Target, a glycoside hydrolase family 19 protein from Burkholderiales (possibly one domain of it): MGFALTLDHLLASGVPPTLAKRMVDPLRAACALHAIDTKGRLAAFLGQAIVESSGFVRLDEVLTYSSAQRILDLFPSRVKTLAQAQSLVRKPVAFANCVYAGKNGNGDEASGDGYRFHGRGIFQLTGRAWYERAGRELGRPYLEQPDLLLQPSDACLSAAWYWKVCGCNELADARQLDAITKAINGPAMDQAARRRTEANEMLAILNTTTDTA
Binder, the starting design, a minibinder of 94 residues: MIREVFNEVFEEYEEGMPREELKELLREKAEEHGVELSEKRLDKILNSLIKFLSEGVDSMNIANLDDGSVLIVYYPKNGEESYEIIDHEEIDNQ

In silico complex, binder last:
């Protein structure tokens, strides 16, 4: 039987108590299902998950922006003028359909796929193709019910699935924390130092607590 | 879902809308989506919406939690996100 996450582990890591209580059982189940069941694997996984989700506060992608200039700055390849950006302020459906048209297997702007399959879950599953693949491989109806990925069970299940698809258990066993960050976050490796710190702090937490029933 | 309620409120929101008019719009959209809101929760959610509409908040998300609570996350232009959880109230009208 592998090593399992407890509520005390999440509380010690600084996850807000209300969110820790909601997430611990789904995290434990998803980790067990995908063999994230050693201290090293679990610490590395949680280091990524905590940073990606801001301590499990963020499971849904931010689509509601209050500033046209902010939209221009963030999405210059898709939003070219201030007038265009202004039309997207506080309009998350139009915004997502504009900026995610044609990405990751999405149809065009008129299809509505950009909003329908926006980023959801701990690792922000994004796009029709990823929703279809995760749904098929996990036996879950994500194409028909994309908001399932906002629920703790499916948010954790899809995160552990993506972690396994990326080969991150083997990277964790080899202590390749930056390779994991590149696999999860991509070439940008956003907040790589923070992800390393979170993983190392989680490992220390796991090493100082007893594994009792 | 409360997220869809917010989306539709934003479709009809006009700058300078009085608080009571915005409250009625929020109530109307909640009813259209089958989202039951006590007056207490409606006021709390309205306060959160007004906070976002102030110029101090860059972006926001709102979502239902599995126990019926509402999670609202605020992303400032600079600095770390903040959040609040509006606890559920049992809908006990029977």
């Amino acid at each position: 039987m592998g090593f399992a996450l407890t509520l005390d582990h999440l509380l010690a890591s600084g996850v807000p108590p209300t969110l820790a209580k909601r997430m611990v059982d789904p995290l434990r189940a998803a980790c067990a299902l995908h063999a994230i069941d050693t201290k090293g694997r679990l610490a590395a996984f949680l280091g990524q998950a905590i940073v990606e989700s801001s301590g499990f506060v963020r499971l849904d992608e931010v689509l509601t922006y209050s500033s046209a200039q902010r939209i221009l700055d963030l999405f210059p390849s898709r939003v070219k003028t201030l007038a265009q950006a202004q039309s997207l302020v506080r309009k998350p459906v139009a915004f997502a359909n504009c900026v995610y048209a044609g990405k990751n297997g999405n149809g065009d702007e008129a299809s509505g796929d950009g909003y329908r399959f926006h980023g959801r879950g701990i690792f922000q599953l994004t796009g029709r193709a990823w929703y279809e693949r995760a749904g098929r491989e996990l036996g879950r109806p994500y194409l028909e019910q994309p908001d399932l990925l906002l629920q703790p069970s499916d948010a954790c299940l899809s995160a552990a699935w993506y972690w396994k698809v990326c080969g991150c258990n083997e990277l964790a066993d080899a202590r390749q924390l930056d390779a994991i960050t590149k696999a999860i976050n991509g070439p940008a490796m956003d907040q790589a130092a923070r992800r390393r710190t979170e993983a190392n702090e989680m490992l220390a937490i796991l090493n100082t607590t007893t594994d009792t029933a | 879902m409360i997220r869809e309620v917010f989306n539709e409120v934003f479709e009809e929101y006009e700058e300078g809308m009085p608080r009571e008019e915005l409250k009625e719009l929020l109530r109307e959209k909640a009813e259209e989506h089958g989202v039951e809101l006590s007056e207490k929760r409606l006021d709390k959610i309205l306060n959160s919406l007004i906070k976002f509409l102030s110029e101090g908040v860059d972006s926001m998300n709102i979502a239902n939690l599995d126990d019926g609570s509402v999670l609202i996350v605020y992303y400032p232009k600079n600095g770390e996100e903040s959040y609040e959880i509006i606890d559920h109230e049992e809908i006990d009208n029977q």

Family 19 glycoside hydrolases are best known as chitinases. The site on this one is mixed. Nonpolar patches are formed by target P16, L19 and V57, by L59, L150 and P152, and by P92 and V93. Around them lie the basic residues R22, R58, R70, R90, K91 and R120 and the acidic residues D60, E61 and D147. The binder covers this surface with helix 1, helix 3 and three strands. Its first strand runs beside the target loop that holds T64 and S66, and the two chains share backbone-to-backbone H-bonds there: binder D58 with target S66, and binder M60 with target T64.

Both the structures and the outcomes below are computed from models of the target and binder together; nothing has been measured, and whether any of these designs really binds is unknown. Each mutant is compared with the template, meaning the best design so far, which at first is the starting design.

Problem. Binder L65 sits on strand 1 and packs on target R22. What does the substitution L65→Y do?

Solution. The mutant is predicted to bind more tightly, so Y65 enters the template. Y65 still packs on target R22 and now reaches P152 as well. Nearby, the backbone of binder N64 gains an H-bond to target Q151. A likely reason is size: the broad aromatic ring covers more of this surface than leucine can.

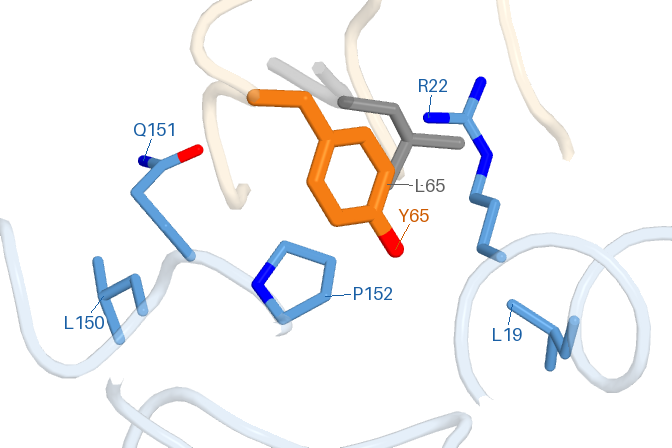
L65→Y, with the old side chain in gray, the new one in orange, and target residues L19, R22, L150, Q151 and P152 in blue. The close-ups each come from a single predicted structure, whose polar contacts are dashed; only those that persist from model to model count as bonds in the text.

Problem. Binder N7, on helix 1, makes an H-bond to target Y115. How does the template respond to N7→R?

Solution. Predicted binding is reduced, and N7 stays. R7 packs on target P92 but no longer bonds to Y115. Binder R3 loses its own H-bond to Y115, and binder F10 loses its packing on target R90. The arginine probably suits this spot poorly because it sets a charged side chain against a nonpolar proline.

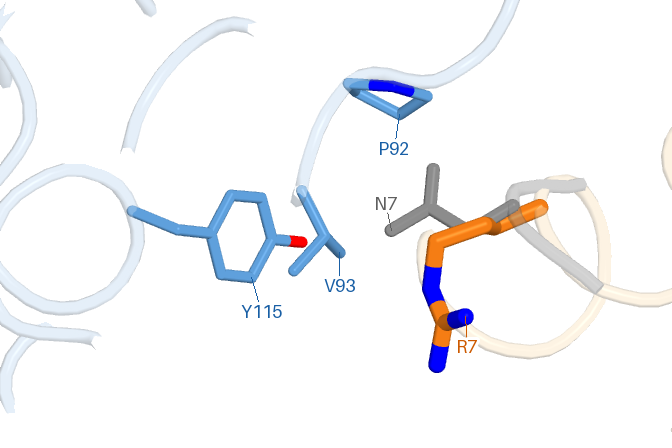
N7→R beside target residues P92, V93 and Y115.

Problem. Binder I62 is on strand 1, with only a marginal contact to target D60. What follows from I62→F?

Solution. The mutant is predicted to bind more weakly, and the template keeps I62. F62 is as marginal to D60 as isoleucine is, and binder N61 even gains an H-bond to the backbone of target E61. The contacts do not explain the drop. The larger ring may fit less well within the binder itself, but that is a guess.

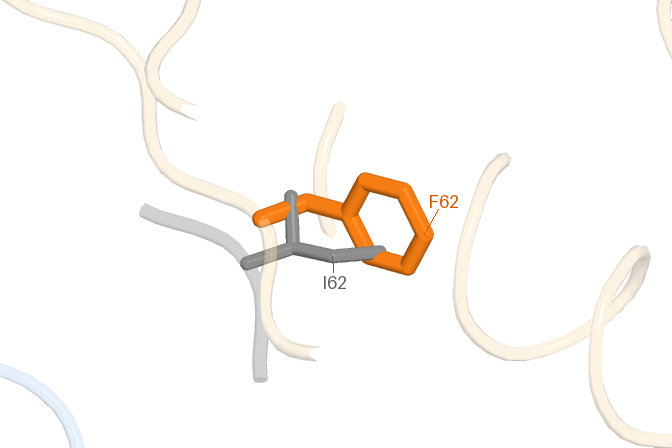
I62→F, where no target residue is close enough to be drawn.

Problem. Binder S59, also on strand 1, packs on target Y65, with the basic residue R70 nearby. What does S59→E bring?

Solution. Predicted binding is reduced, so S59 remains. E59 does form a salt bridge with target R70, and it packs on V62 as well as Y65. Meanwhile binder M60 loses its packing on target T64, and binder Y83 loses its contact with L19. Binder D58 already pairs with R70, so a second acid there may add too little to repay those losses.

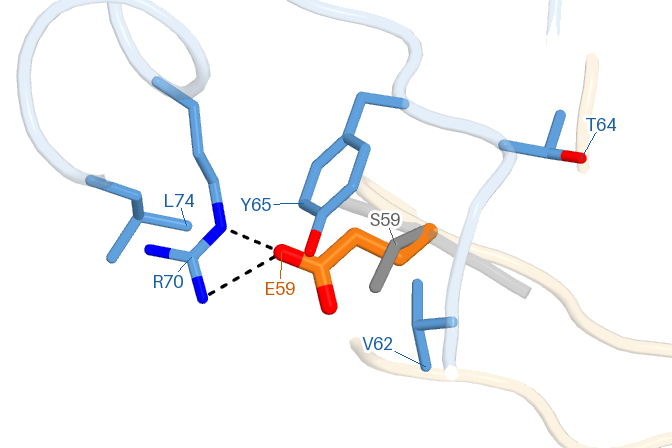
S59→E beside target residues V62, T64, Y65, R70 and L74.

Problem. Binder D66, in the loop after strand 1, packs on target Q151 and makes a backbone H-bond to it. Does D66→M matter?

Solution. Predicted binding is essentially unchanged, and the template keeps D66. M66 has the same two contacts with Q151. That is reasonable, since the H-bond comes from the binder's backbone and does not depend on which side chain is present.

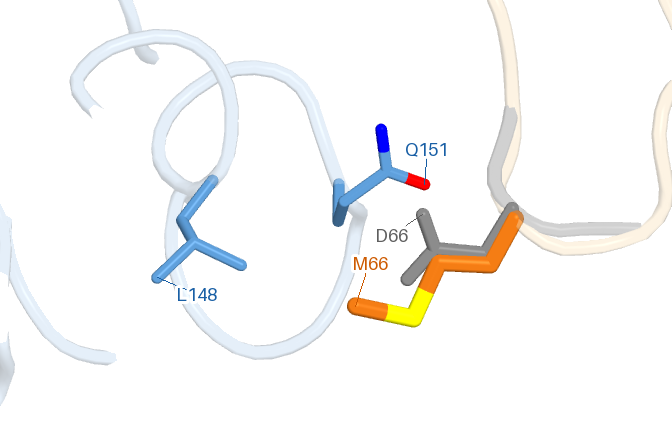
D66→M beside target residues L148 and Q151.

Problem. Binder V57 lies in the loop just before strand 1, where its backbone makes an H-bond to target S66. What is the effect of V57→I?

Solution. This mutant is predicted to bind more tightly, and I57 joins the template. The backbone H-bond to S66 is kept, and the longer side chain makes no listed contact of its own. Elsewhere, binder N7 now packs on target P92 and binder Y75 on R58, while binder Y83 loses L19. These shifts do not clearly account for the gain; the extra nonpolar bulk may help the binder hold its shape.

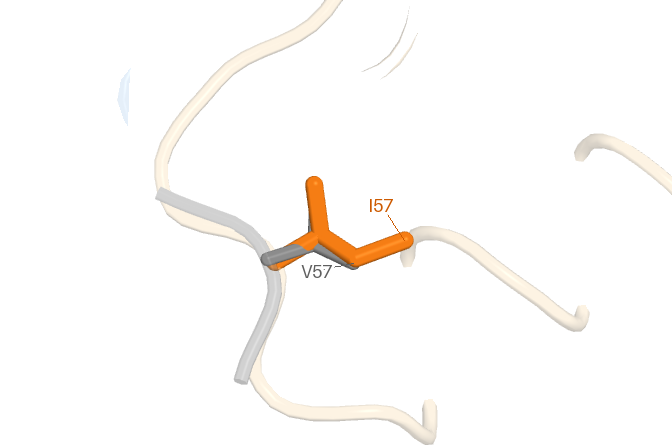
V57→I, where no target residue is close enough to be drawn.

Problem. Binder Y83, on strand 3, packs on target P16 and V57. What happens with Y83→K?

Solution. The mutant is predicted to bind much more weakly, and Y83 stays in place. K83 still packs on target V57 but loses P16, and binder Y75 loses its packing on target R58. Lysine likely fails here because it replaces a flat aromatic surface with a charged chain next to nonpolar residues.

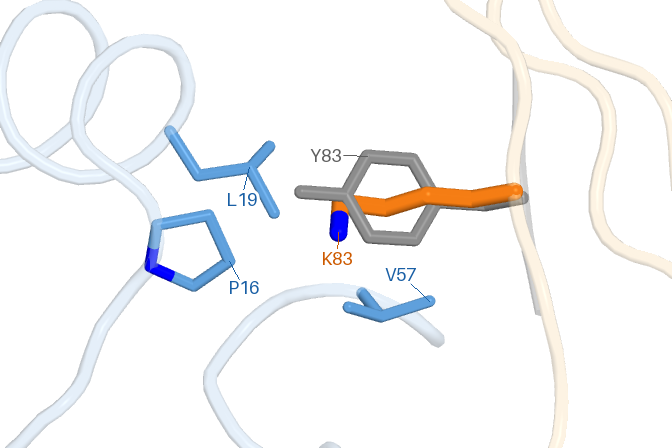
Y83→K beside target residues P16, L19 and V57.

Problem. In the current template, binder N7 packs on target P92 and has its H-bond to Y115. How does N7→E compare?

Solution. Predicted binding is greatly reduced, and the template is not altered. On paper E7 repeats both contacts of N7, and binder Y83 gains packing on target L19. The one listed loss is the H-bond from binder E4 to target Y115. The contact list does not explain so large a drop, though a negative charge held against P92 is a plausible cost, as the positive charge of R7 was.

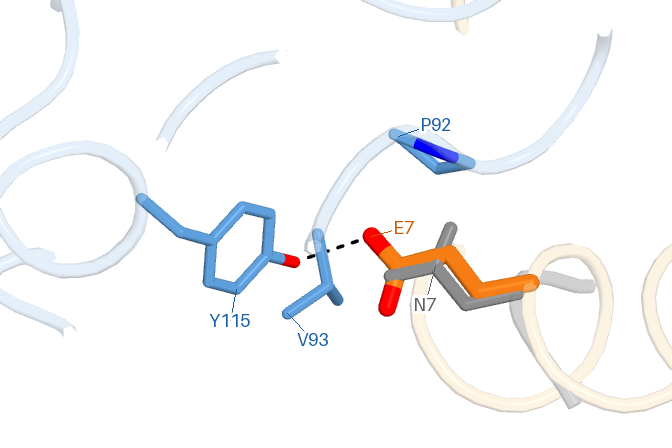
N7→E beside target residues P92, V93 and Y115.

Problem. Binder Y65 packs on target R22 and P152. Since R22 is basic, what does an acid do here, in Y65→E?

Solution. The mutant is predicted to bind much more weakly, so Y65 stays. E65 does form a salt bridge with target R22, but the packing on both R22 and P152 is gone. The new charge pair apparently does not make up for the lost aromatic surface.

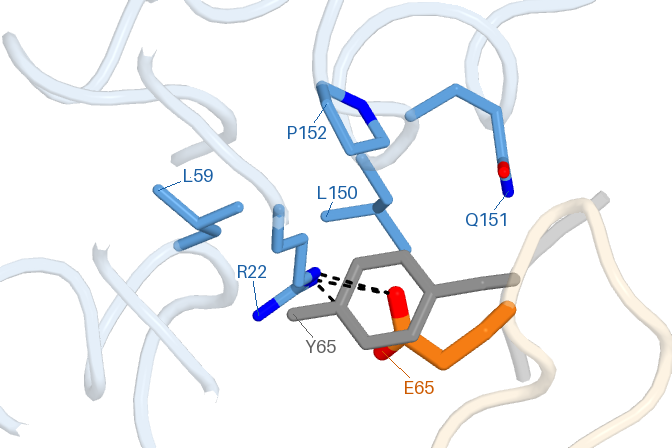
Y65→E beside target residues R22, L59, L150, Q151 and P152.

Problem. Binder A63, on strand 1, is small and only grazes target L150. What does A63→I change?

Solution. Predicted binding is improved, and I63 is carried forward in the template. I63 packs on target L59 and D60, two residues that alanine does not reach. The H-bond from binder E4 to target Y115 is lost along the way. The gain probably comes from added nonpolar surface facing L59.

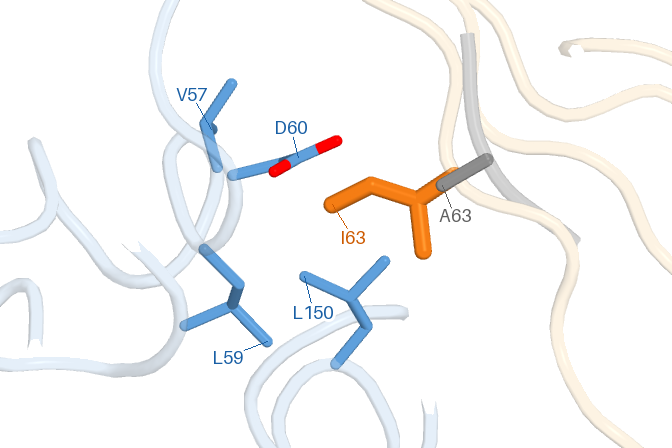
A63→I beside target residues V57, L59, D60 and L150.

Problem. Binder D67, in the loop after strand 1, forms a salt bridge with target R22. What does D67→S do to it?

Solution. The mutant is predicted to bind more weakly, and D67 is retained. S67 has only a faint contact with R22, and binder S69 loses its H-bond to the same residue. Serine has no charge to offer an arginine, which probably explains the result.

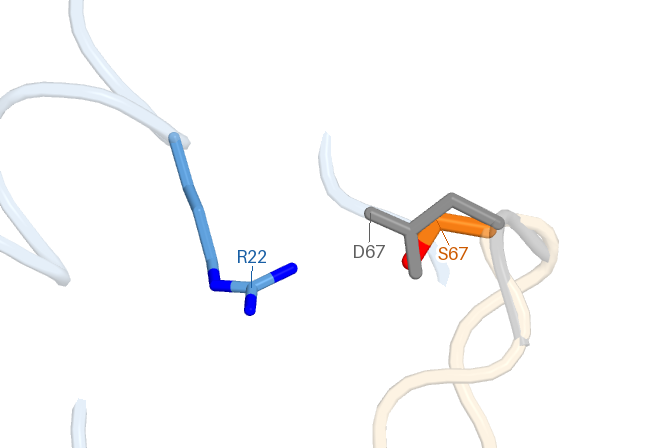
D67→S beside target residue R22.

Problem. This mutant carries three substitutions together: R3→E, R27→K and I50→V. Binder R3, on helix 1, forms salt bridges with target D60 and D147, though it also lies near the like-charged R120. Binder R27, on helix 2, and I50, on helix 3, have no steady target contact. What is the combined effect?

Solution. Predicted binding is reduced, and none of the three is kept. E3 now faces target D60 and D147 with the same charge they carry, while K27 and V50 remain without steady contacts. The reversed charge at position 3 is the likeliest cause, but the substitutions are not tested separately.

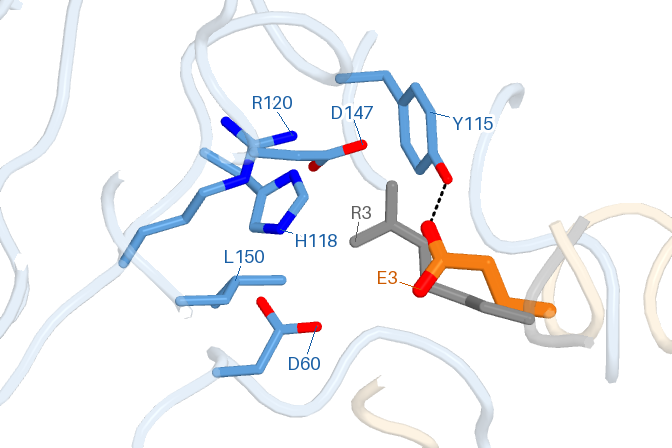
R3→E beside target residues D60, Y115, H118, R120, D147 and L150.

Problem. Here N7→I, E11→D and I62→V come together. In the template, binder N7 packs on target P92, binder E11 forms a salt bridge with target K91, and binder I62 is only marginally near target D60. How does the mutant fare?

Solution. It is predicted to bind more tightly, and I7, D11 and V62 all enter the template. I7 packs on target V93 as well as P92. D11 keeps the salt bridge with K91, and V62 is as marginal as before. Binder Y83 also regains its packing on target L19. A nonpolar side chain suits the P92 and V93 patch, so I7 may well contribute, but the trial cannot divide the credit.

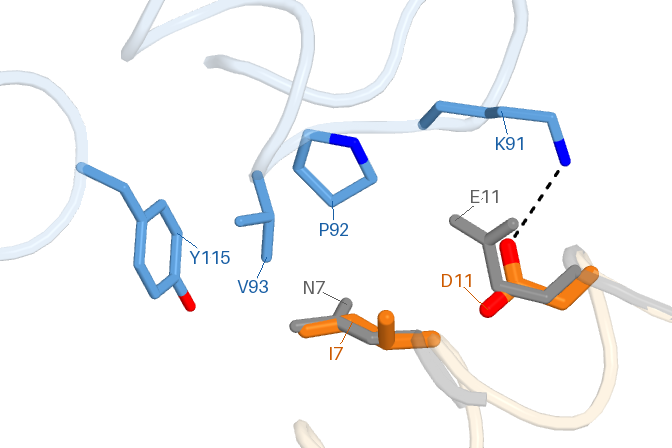
N7→I and E11→D beside target residues K91, P92, V93 and Y115.

Problem. Binder Y65 still packs on target R22 and P152. What does Y65→P do in the middle of this contact?

Solution. The mutant is predicted to bind much more weakly, and the template keeps Y65. P65 packs on target R22 only; P152 is lost, and so is the packing of binder L53 on target R90. Binder N61 gains an H-bond to the backbone of target E61, with no visible benefit. Proline is smaller than tyrosine and has no aromatic ring, which is probably part of the cost.

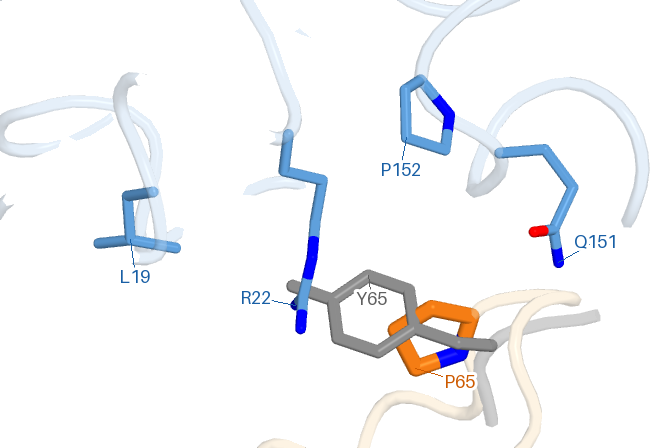
Y65→P beside target residues L19, R22, Q151 and P152.

Problem. Three substitutions are combined again: M60→Q, N64→Q and E81→N. Binder M60 packs on target T64 and shares a backbone-to-backbone H-bond with it. Binder N64 makes a backbone H-bond to target Q151, and binder E81, in a loop, an H-bond to target S54. What is the outcome?

Solution. Predicted binding is greatly reduced, and the template stays as it is. Q60 and Q64 keep their backbone H-bonds, but Q60 no longer packs on T64 and N81 scarcely meets S54. Binder Y83 loses L19, while binder R3 gains an H-bond to target Y115. The lost packing and the lost H-bond may both count; their shares cannot be separated here.

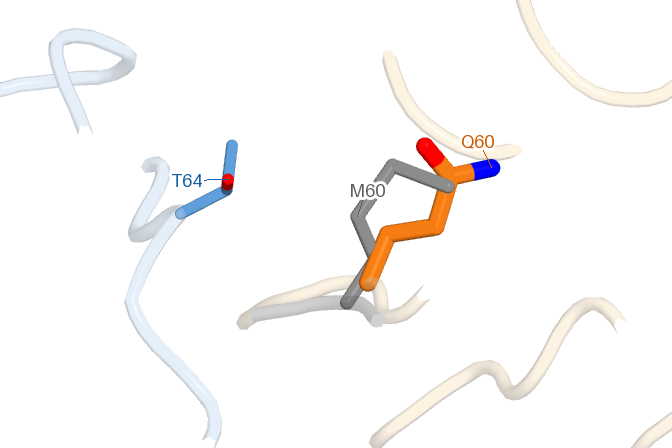
M60→Q beside target residue T64.

Problem. Binder N64, on strand 1, makes its backbone H-bond to target Q151. What does N64→D do when it is the only substitution?

Solution. Predicted binding is about the same, and N64 stays. D64 keeps the H-bond to Q151, as expected of a bond made by the backbone. Binder R3 gains an H-bond to target Y115 and binder Y83 loses its packing on L19, with no net effect to be seen.

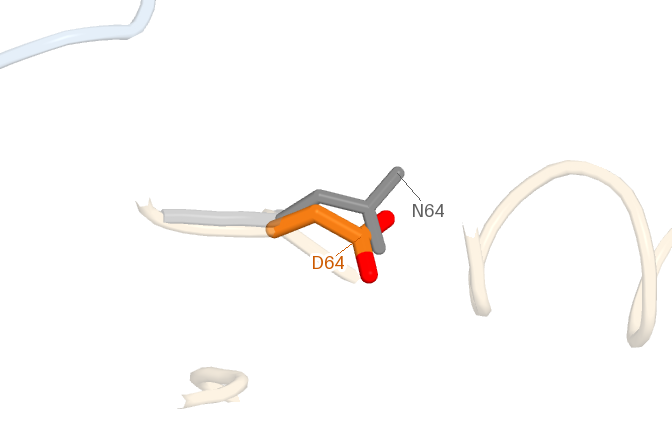
N64→D, where no target residue is close enough to be drawn.

Problem. Binder K44 is on helix 3 and has no steady contact with the target. Does K44→R register at all?

Solution. Predicted binding is unchanged, and K44 is kept. R44 has no steady target contact either. The swap preserves the positive charge at a position away from the interface, so little effect is to be expected.

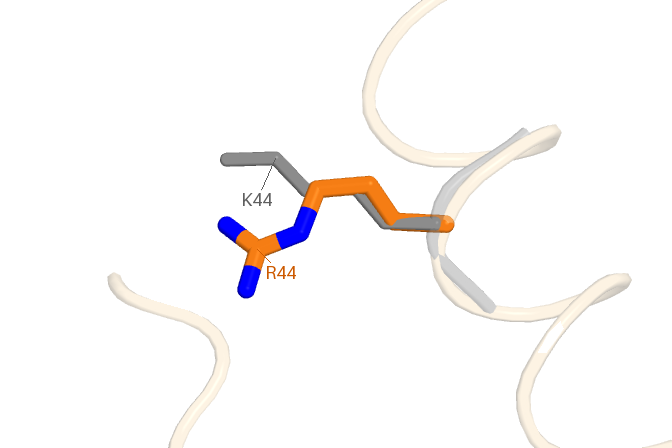
K44→R, where no target residue is close enough to be drawn.

Problem. Binder P76 lies in a loop and has no steady target contact. What does P76→D do?

Solution. Predicted binding is again about the same, and P76 remains. D76 does not touch the target steadily. Other contacts shift: binder R3 gains an H-bond to target Y115 and binder E15 a salt bridge with target R90, while binder D67 loses its salt bridge with R22. These gains and losses may roughly cancel.

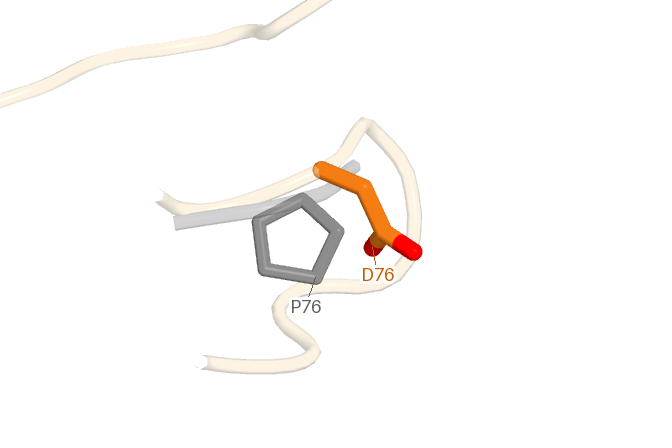
P76→D, where no target residue is close enough to be drawn.

The best design overall is the template as it now stands, with I7, D11, I57, V62, I63 and Y65 in place of the original residues: MIREVFIEVFDEYEEGMPREELKELLREKAEEHGVELSEKRLDKILNSLIKFLSEGIDSMNVINYDDGSVLIVYYPKNGEESYEIIDHEEIDNQ

It is predicted to bind far more tightly than the starting design, and its modeled interface is a confident one.

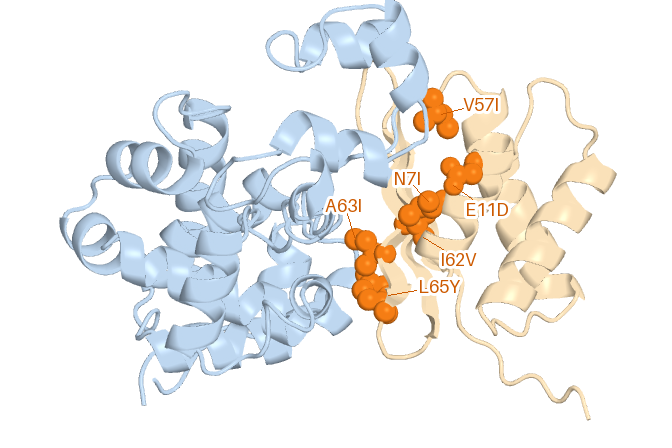
The whole final complex, with the target in pale blue, the binder in pale orange, and the side chains that differ from the starting design as orange spheres.

What does this target want from a binder? The predictions favor broad nonpolar or aromatic side chains over its nonpolar patches. At binder position 65, tyrosine over target R22 and P152 does better than leucine, and both glutamate and proline cost a great deal. At position 83, tyrosine against target P16 and V57 is far better than lysine. At position 63, isoleucine improves on alanine by reaching target L59 and D60. At position 7, beside P92 and V93, either charge is harmful, and isoleucine belongs to an improved combination, though its own share is unproven.

Charge helps where it answers an opposite charge. An acid at position 67 suits target R22 better than serine does, although the P76→D mutant loses that salt bridge in its model at no evident cost. Arginine at position 3 pairs with target D60 and D147, and an acid there is probably a mistake. At position 11, glutamate and aspartate both pair with target K91. A new salt bridge is no guarantee, however: glutamate at 59 and at 65 each gains one, and each is predicted to bind more weakly.

Along strand 1, the backbone H-bonds to target S66, T64 and Q151 survive every substitution tried at the positions that make them. That may be why position 64 accepts aspartate and position 66 accepts methionine. Such bonds are not sufficient alone, since the mutant with glutamine at 60 keeps them and still fares much worse, for reasons that could also lie at 64 or 81.

Some effects are not visible in the contacts. Isoleucine at 57 helps and phenylalanine at 62 hurts, yet neither side chain gains a contact with the target. Positions 44 and 76, away from the interface, tolerate the single changes tried there.